# Nanobody substitutions against a DUF488 family protein

The target is a DUF488 family protein from the Terrabacteria group.

Target sequence: MSILLRRIYDENKTLGGHRVLIDRVWPRGISKEDAELDEWLKEIAPSPDLRKWFNHDPAKFNTFKEAYRKEIKANSEAQSKIQELKAVAADKRLILLFGAKDKEHNHAVVLKEIIEDK

Starting nanobody, numbered sequentially rather than by an antibody scheme: EVQLVESGGGLVQPGGSLRLSCAASGFFSVESSTIGWVRRAPGKGEELVARKNSFFDRTYYADSVKGRFTISADISKNTAYLQMNSLRVEDTAVYYCARVLGFDGSGYSVAIWGQGTLVTVSS

The two are predicted to dock like this:
Amino acid sequence: MSILLRRIYDENKTLGGHRVLIDRVWPRGISKEDAELDEWLKEIAPSPDLRKWFNHDPAKFNTFKEAYRKEIKANSEAQSKIQELKAVAADKRLILLFGAKDKEHNHAVVLKEIIEDK
Amino acid sequence: EVQLVESGGGLVQPGGSLRLSCAASGFFSVESSTIGWVRRAPGKGEELVARKNSFFDRTYYADSVKGRFTISADISKNTAYLQMNSLRVEDTAVYYCARVLGFDGSGYSVAIWGQGTLVTVSS
């Protein structure tokens, strides 16, 4: 599998691949044209309540990871989308795009682990 | 669960026209998801004929059908269409509506297949 995580505000778009935004809310200040996305999968993002509680706090990340995994397991649509992403990552580069400023403590990190079965 | 149900296939003479329909159900959105048409013909393998993502306003056609086929979507009915004009014998195939992933230069994958509808172009 080839899965890259890129912050949508910081990327240069020199790499090809299947480009998927995994945030629930569209990134402020970026047009659809400029984003050059293949897909926006807002349905696999953390719930609004979980996102608000987490609030990018690194101290909460382990608890956040556990809670987010439980949300995905309880959501059949999210599980279906994860199977699609696994299929893409098996054949080509998958690029998961996110807005969060903390590149180490965000839902994209957790989602990559889920897709990789870790 | 998501289902893609095709209709509109049949027998048509060369030069004729046919419109295929693909009704999507479940949590599938014809607006936000890339949907397409893949055909399989004996001895020719599989070909992605057209794909569309209405949210990003992106459309692709295979060179073999450009100018003759048009993919469209009715978002209110959650239905995609393939209008096939100026049909040729070589367009004879089973046409599948498909949830299509990846449409850069490295190819495509299909996450969800419809059951297929046969189009036969013959005099």

The structures and binding effects described here are computed predictions, and none is an experimental measurement.

## Charged and aromatic contacts of the CDRs

Step 1. What does S109K do in the binder's CDR3?

Result: It is expected to enhance affinity. Serine only grazes target D91, whereas the longer, positive lysine forms a salt bridge with it and rests against target A87. This variant becomes the template, the best design so far, on which further substitutions are made.

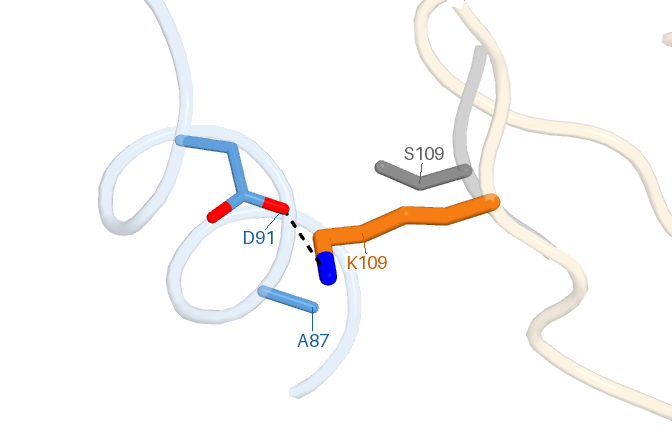
S109K beside target A87 and D91, with the old side chain gray, the new one orange and target residues blue. Each close-up shows one of several predicted models, with close polar atoms joined by dashes; the text counts only contacts that most of the models share.

Step 2. How does F55D in CDR2 fare?

Result: The variant is predicted to bind far worse, and the template keeps F55. That ring lies against target W26, K32 and W40. The variant cannot be placed reliably, but a small, charged aspartate is probably a poor partner for two tryptophans.

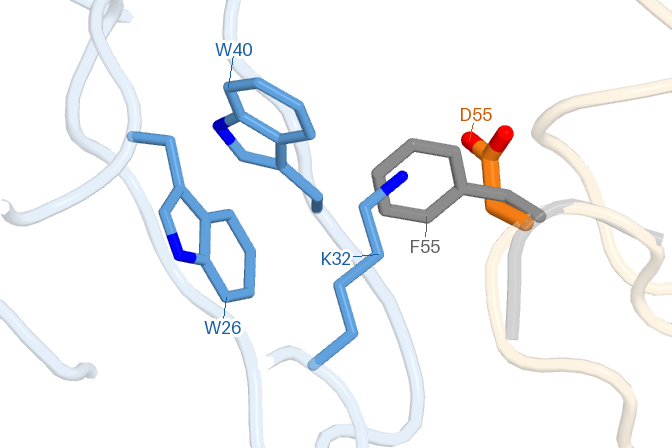
F55D with target W26, K32 and W40.

Step 3. What follows from R99W+L101F in CDR3?

Result: The modelled interaction gets much weaker, so neither is kept. R99 forms salt bridges with target E39 and E84, while L101 sits against E84 and V88. With no dependable pose for the variant, lost charge and added bulk are both possible causes.

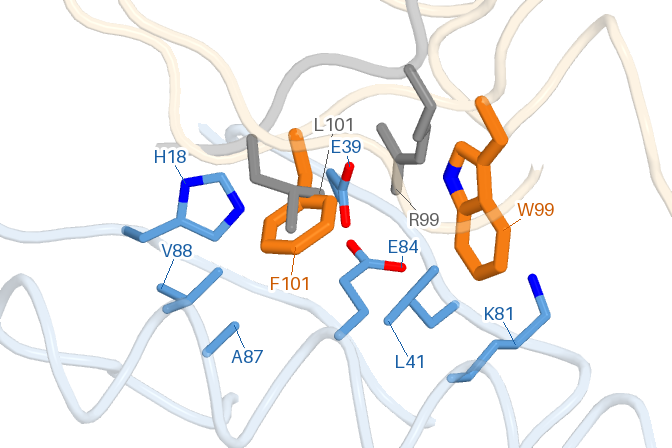
R99W+L101F among target E39, K81, E84 and V88.

Step 4. What happens with F27V+F55I, in CDR1 and CDR2?

Result: The pair is expected to hurt greatly and is dropped. F27 contacts target E77 and S80, and F55 meets target W26, K32 and W40. Smaller, branched side chains may cover these surfaces less well, though the variant's pose is uncertain and the two effects cannot be separated.

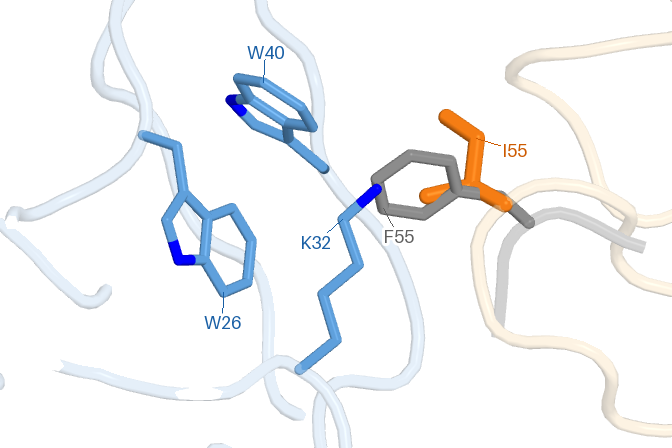
F55I with target W26, K32 and W40.

Step 5. What is the effect of R58L+D104K, in CDR2 and CDR3?

Result: They are expected to reduce affinity sharply, leaving the template unchanged. R58 touches target E36 and hydrogen-bonds to the L37 backbone, a bond that leucine's side chain cannot make. D104 pairs with target K92, which a lysine would plausibly repel. No reliable pose emerges to show which matters more.

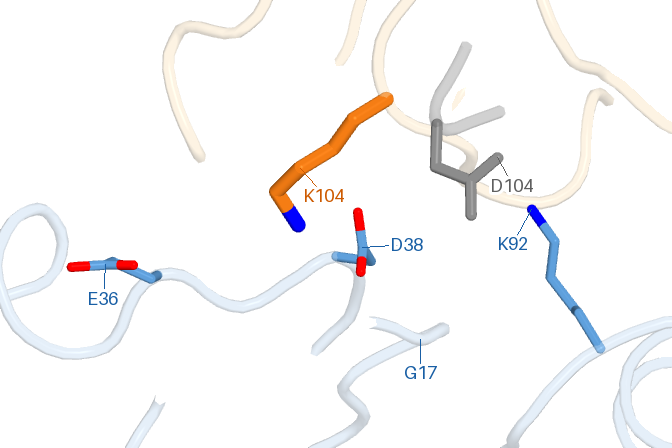
D104K laid onto the earlier design's pose, near target E36, D38 and K92.

## Around target L37 to E43

Step 6. How does the binder respond to F56V+G102Y, in CDR2 and CDR3?

Result: It is expected to be a much stronger binder and becomes the template. G102 offers only a backbone hydrogen bond to target K92; tyrosine lies against V88, D91 and K92 and hydrogen-bonds to D91. V56 retains target L37 and E39, trading W26 and D38 for W40. Binder S33 and T34 gain hydrogen bonds to target K81 and E39, respectively. The tyrosine's broader contact is a plausible contributor, but neither substitution is tested alone.

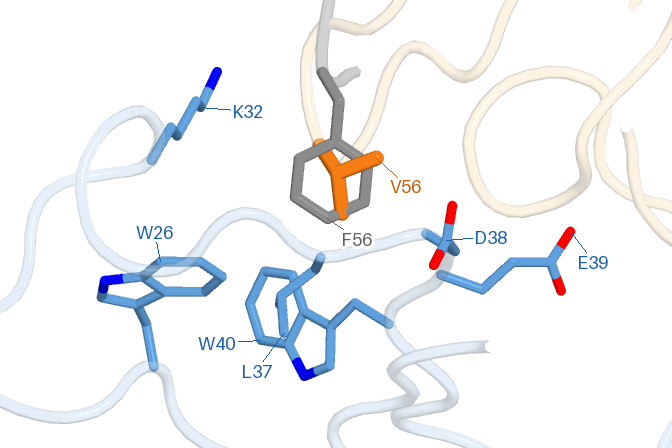
F56V with target W26, L37, D38, E39 and W40.

Step 7. What does S32V do in CDR1?

Result: This variant is predicted to bind far worse, so S32 stays. Serine only brushes target W40 and E43, and valine is similarly marginal at E39 and W40. Binder F55 shifts from target K42 toward W26 and K32, and binder V56 loses target E39. These changes do not readily explain so large an effect.

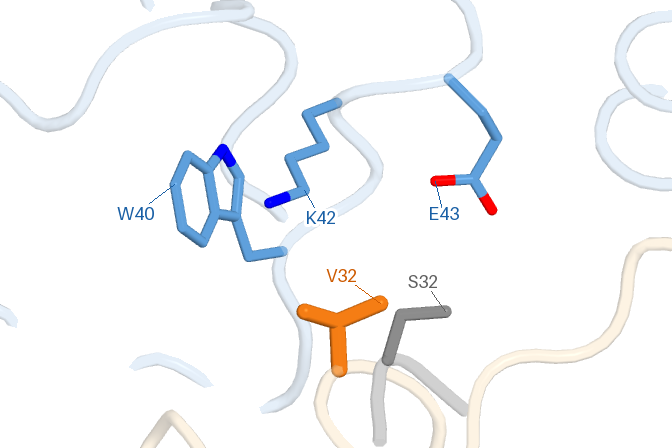
S32V near target W40, K42 and E43.

Step 8. What about S32I+V56N, in CDR1 and CDR2?

Result: The variant is expected to be a weaker binder and is set aside. I32 makes no lasting target contact. N56 exchanges valine's packing against target L37, E39 and W40 for a hydrogen bond to the L37 backbone, and binder S33 and T34 lose their hydrogen bonds. Either substitution could be responsible.

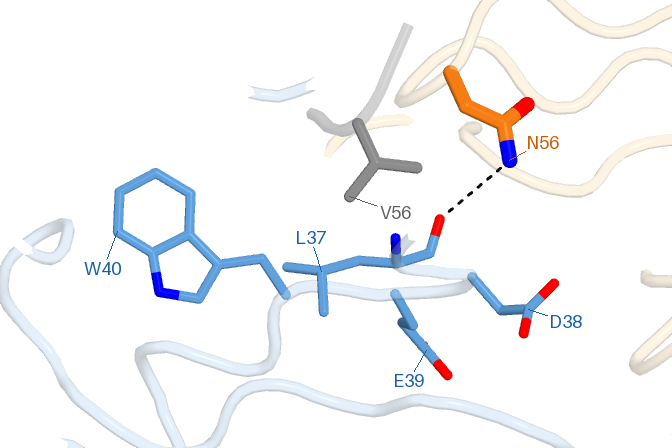
V56N with target L37, D38, E39 and W40.

Step 9. How does F55R+V56Q in CDR2 compare with the template?

Result: Predicted binding is about the same, and the template stands. R55 keeps contact with target W40 and K42, adding a salt bridge to E43 and hydrogen bonds to K32 and the W40 backbone. These gains may be offset by the like charge of K42, by Q56 touching only target L37, and by binder T34 losing its bonds to target E39.

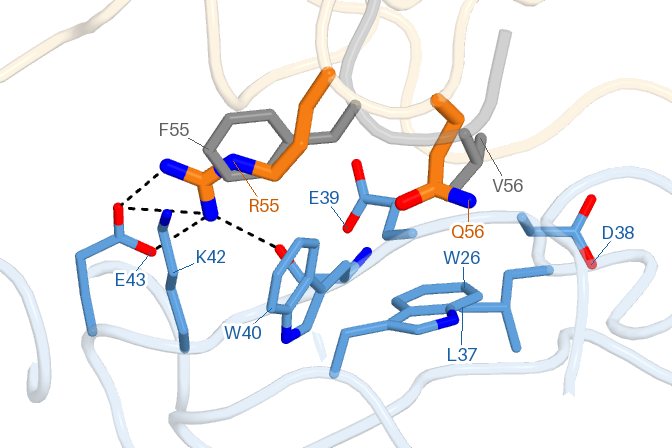
F55R+V56Q among target L37, W40, K42 and E43.

## The target patches at S76 and L37

Step 10. What does F27Q do in CDR1?

Result: It is expected to leave affinity roughly unchanged and is not adopted. The ring's packing against target S76, E77 and S80 gives way to a hydrogen bond with S76, while binder Y102 gains contact with target H18. This polar patch may accept a suitable hydrogen bond in place of a ring.

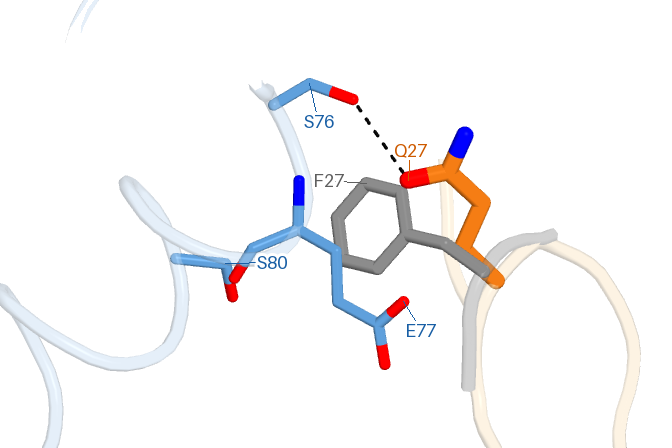
F27Q with target S76, E77 and S80.

Step 11. What follows from F27W+Y102P, in CDR1 and CDR3?

Result: The modelled interaction gets far weaker, and neither is carried forward. There is no trustworthy pose. Proline lacks the aromatic ring and hydroxyl that Y102 sets against target V88, D91 and K92, and may distort the loop. Tryptophan could also be too bulky beside target S76, E77 and S80.

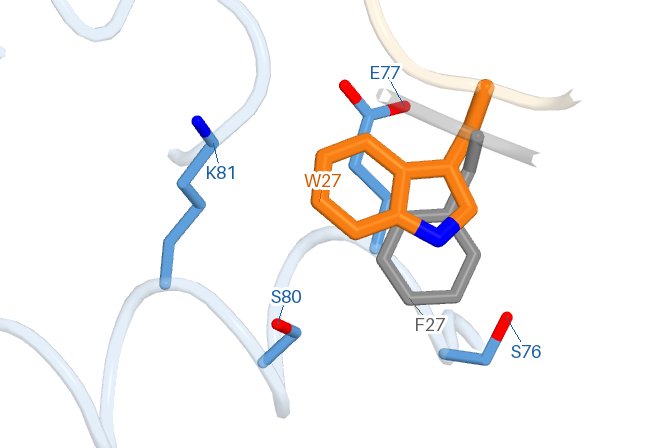
F27W with target S76, E77, S80 and K81.

Step 12. How does V56F+R58K in CDR2 fare?

Result: The pair is expected to help and enters the template. F56 keeps valine's contacts and adds target W26 and D38. K58 preserves the hydrogen bond to the target L37 backbone but loses the D38 salt bridge. Binder F55 regains target W26 and K32, while binder T34 loses its bonds to target E39. Wider aromatic packing may outweigh the polar losses.

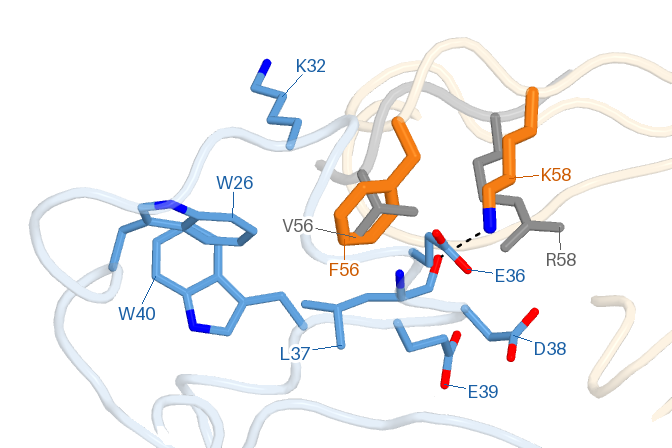
V56F+R58K among target W26, L37, D38, E39 and W40.

Step 13. What happens with F28L+K58R, in CDR1 and CDR2?

Result: The variant is predicted to bind better and becomes the template. Neither side chain at binder position 28 steadily touches the target, and both at 58 hydrogen-bond to the target L37 backbone. Binder F56 loses target D38, and binder L101 loses a backbone bond to target H18. The contacts leave the gain unexplained.

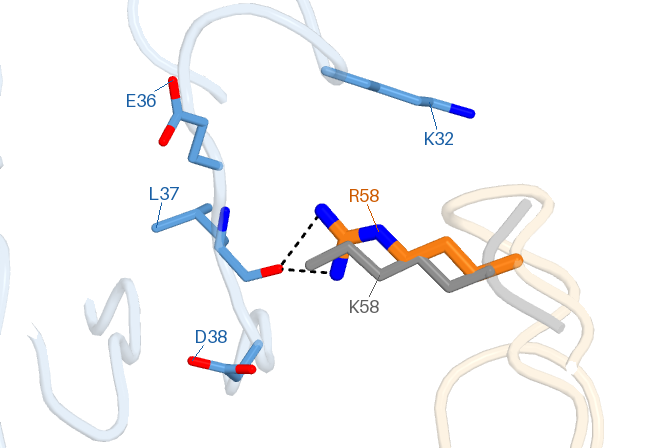
K58R with target K32, E36, L37 and D38.

Step 14. What is the effect of F27H+F56Y, in CDR1 and CDR2?

Result: Together they are expected to reduce affinity greatly, so both phenylalanines stay. H27 hydrogen-bonds to target S76 and touches E77 but loses S80. Y56 keeps target L37 and loses E39. Reduced packing at either site may contribute.

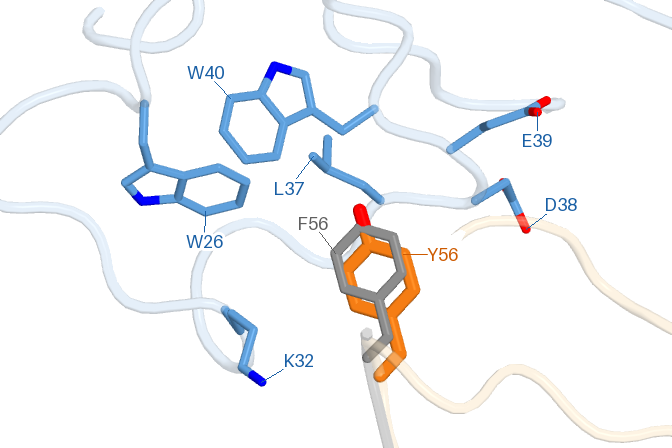
F56Y with target W26, L37, D38, E39 and W40.

## CDR3 and target E84 to K92

Step 15. What does R58K+A111S do, in CDR2 and CDR3?

Result: The modelled interaction stays about as strong, and the template is retained. K58 makes the same bond to the target L37 backbone as arginine. S111 touches target E84, as alanine does, and adds a hydrogen bond to it, perhaps one that merely replaces a bond to water.

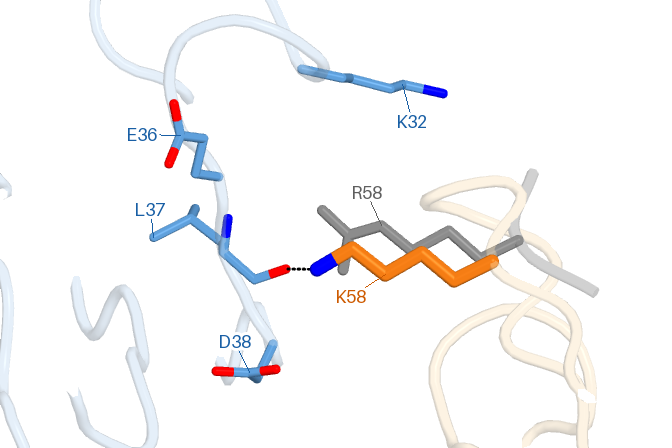
R58K with target K32, E36, L37 and D38.

Step 16. How does K109Q+A111T in CDR3 fare?

Result: This variant is expected to be a much weaker binder and is dropped. Neutral Q109 hydrogen-bonds to the target A87 backbone but gives up the D91 salt bridge, and binder Y102 also loses packing against D91. T111 adds a hydrogen bond to target E84. The lost charge is a likely cause given step 1, although threonine may contribute.

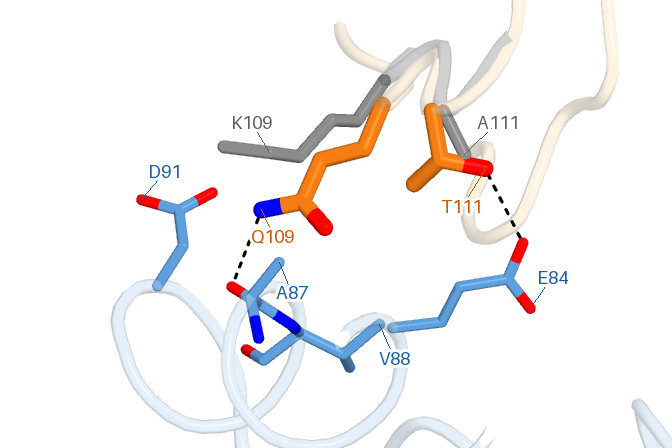
K109Q+A111T with target E84, A87, V88 and D91.

Step 17. What follows from F55N+Y102V, in CDR2 and CDR3?

Result: The pair is expected to hurt, and neither is kept. N55 retains a backbone hydrogen bond to target K32 but none of the ring's packing. V102 replaces tyrosine's contacts at target V88, D91 and K92 with a backbone bond to H18, and binder D104 loses its salt bridge to K92. New hydrogen bonds from binder S33 and T34 apparently do not compensate.

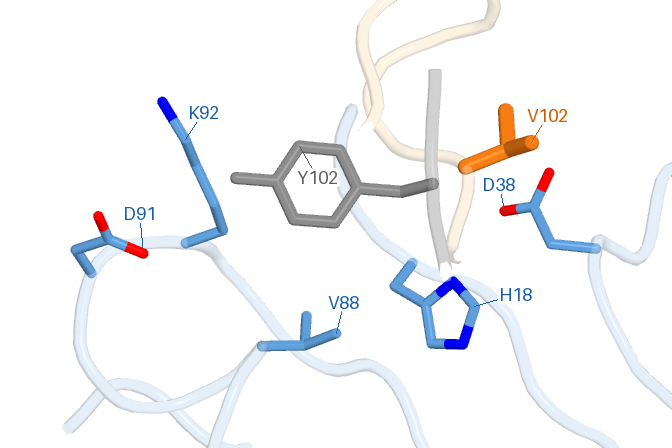
Y102V with target H18, V88, D91 and K92.

## The whole interface

The best design overall is the template from step 13. It differs from the start by F28L+G102Y+S109K and is predicted to bind far better, with a confidently modelled interface.

Final sequence: EVQLVESGGGLVQPGGSLRLSCAASGFLSVESSTIGWVRRAPGKGEELVARKNSFFDRTYYADSVKGRFTISADISKNTAYLQMNSLRVEDTAVYYCARVLYFDGSGYKVAIWGQGTLVTVSS

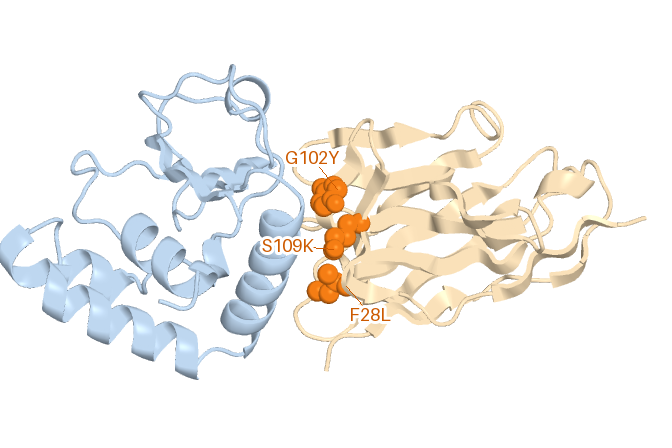
The final complex, with the target pale blue, the binder pale orange and side chains that differ from the start as orange spheres.

In CDR3, the predictions favor complementary charges: binder K109 against target D91, binder R99 against target E39 and E84, and binder D104 against target K92. Of these, only K109 is tested alone. They also favor tyrosine at 102, covering target V88, D91 and K92, with leucine at 101 and a small residue at 111 beside target E84.

In CDR2, they favor phenylalanine at 55, against target W26, K32 and W40, and at 56, against target L37 and E39. Arginine at 55 is tolerated in one pairing, where it makes contacts of its own. Position 58 suits arginine or lysine, both of which reach the target L37 backbone. In CDR1, phenylalanine or glutamine serves at 27, and serine is preferred at 32 despite its marginal contact.

The predictions argue most directly against aspartate at 55 and valine at 32. Paired substitutions also suggest avoiding removal or reversal of the CDR3 charges, isoleucine or asparagine at 55, and proline or valine at 102.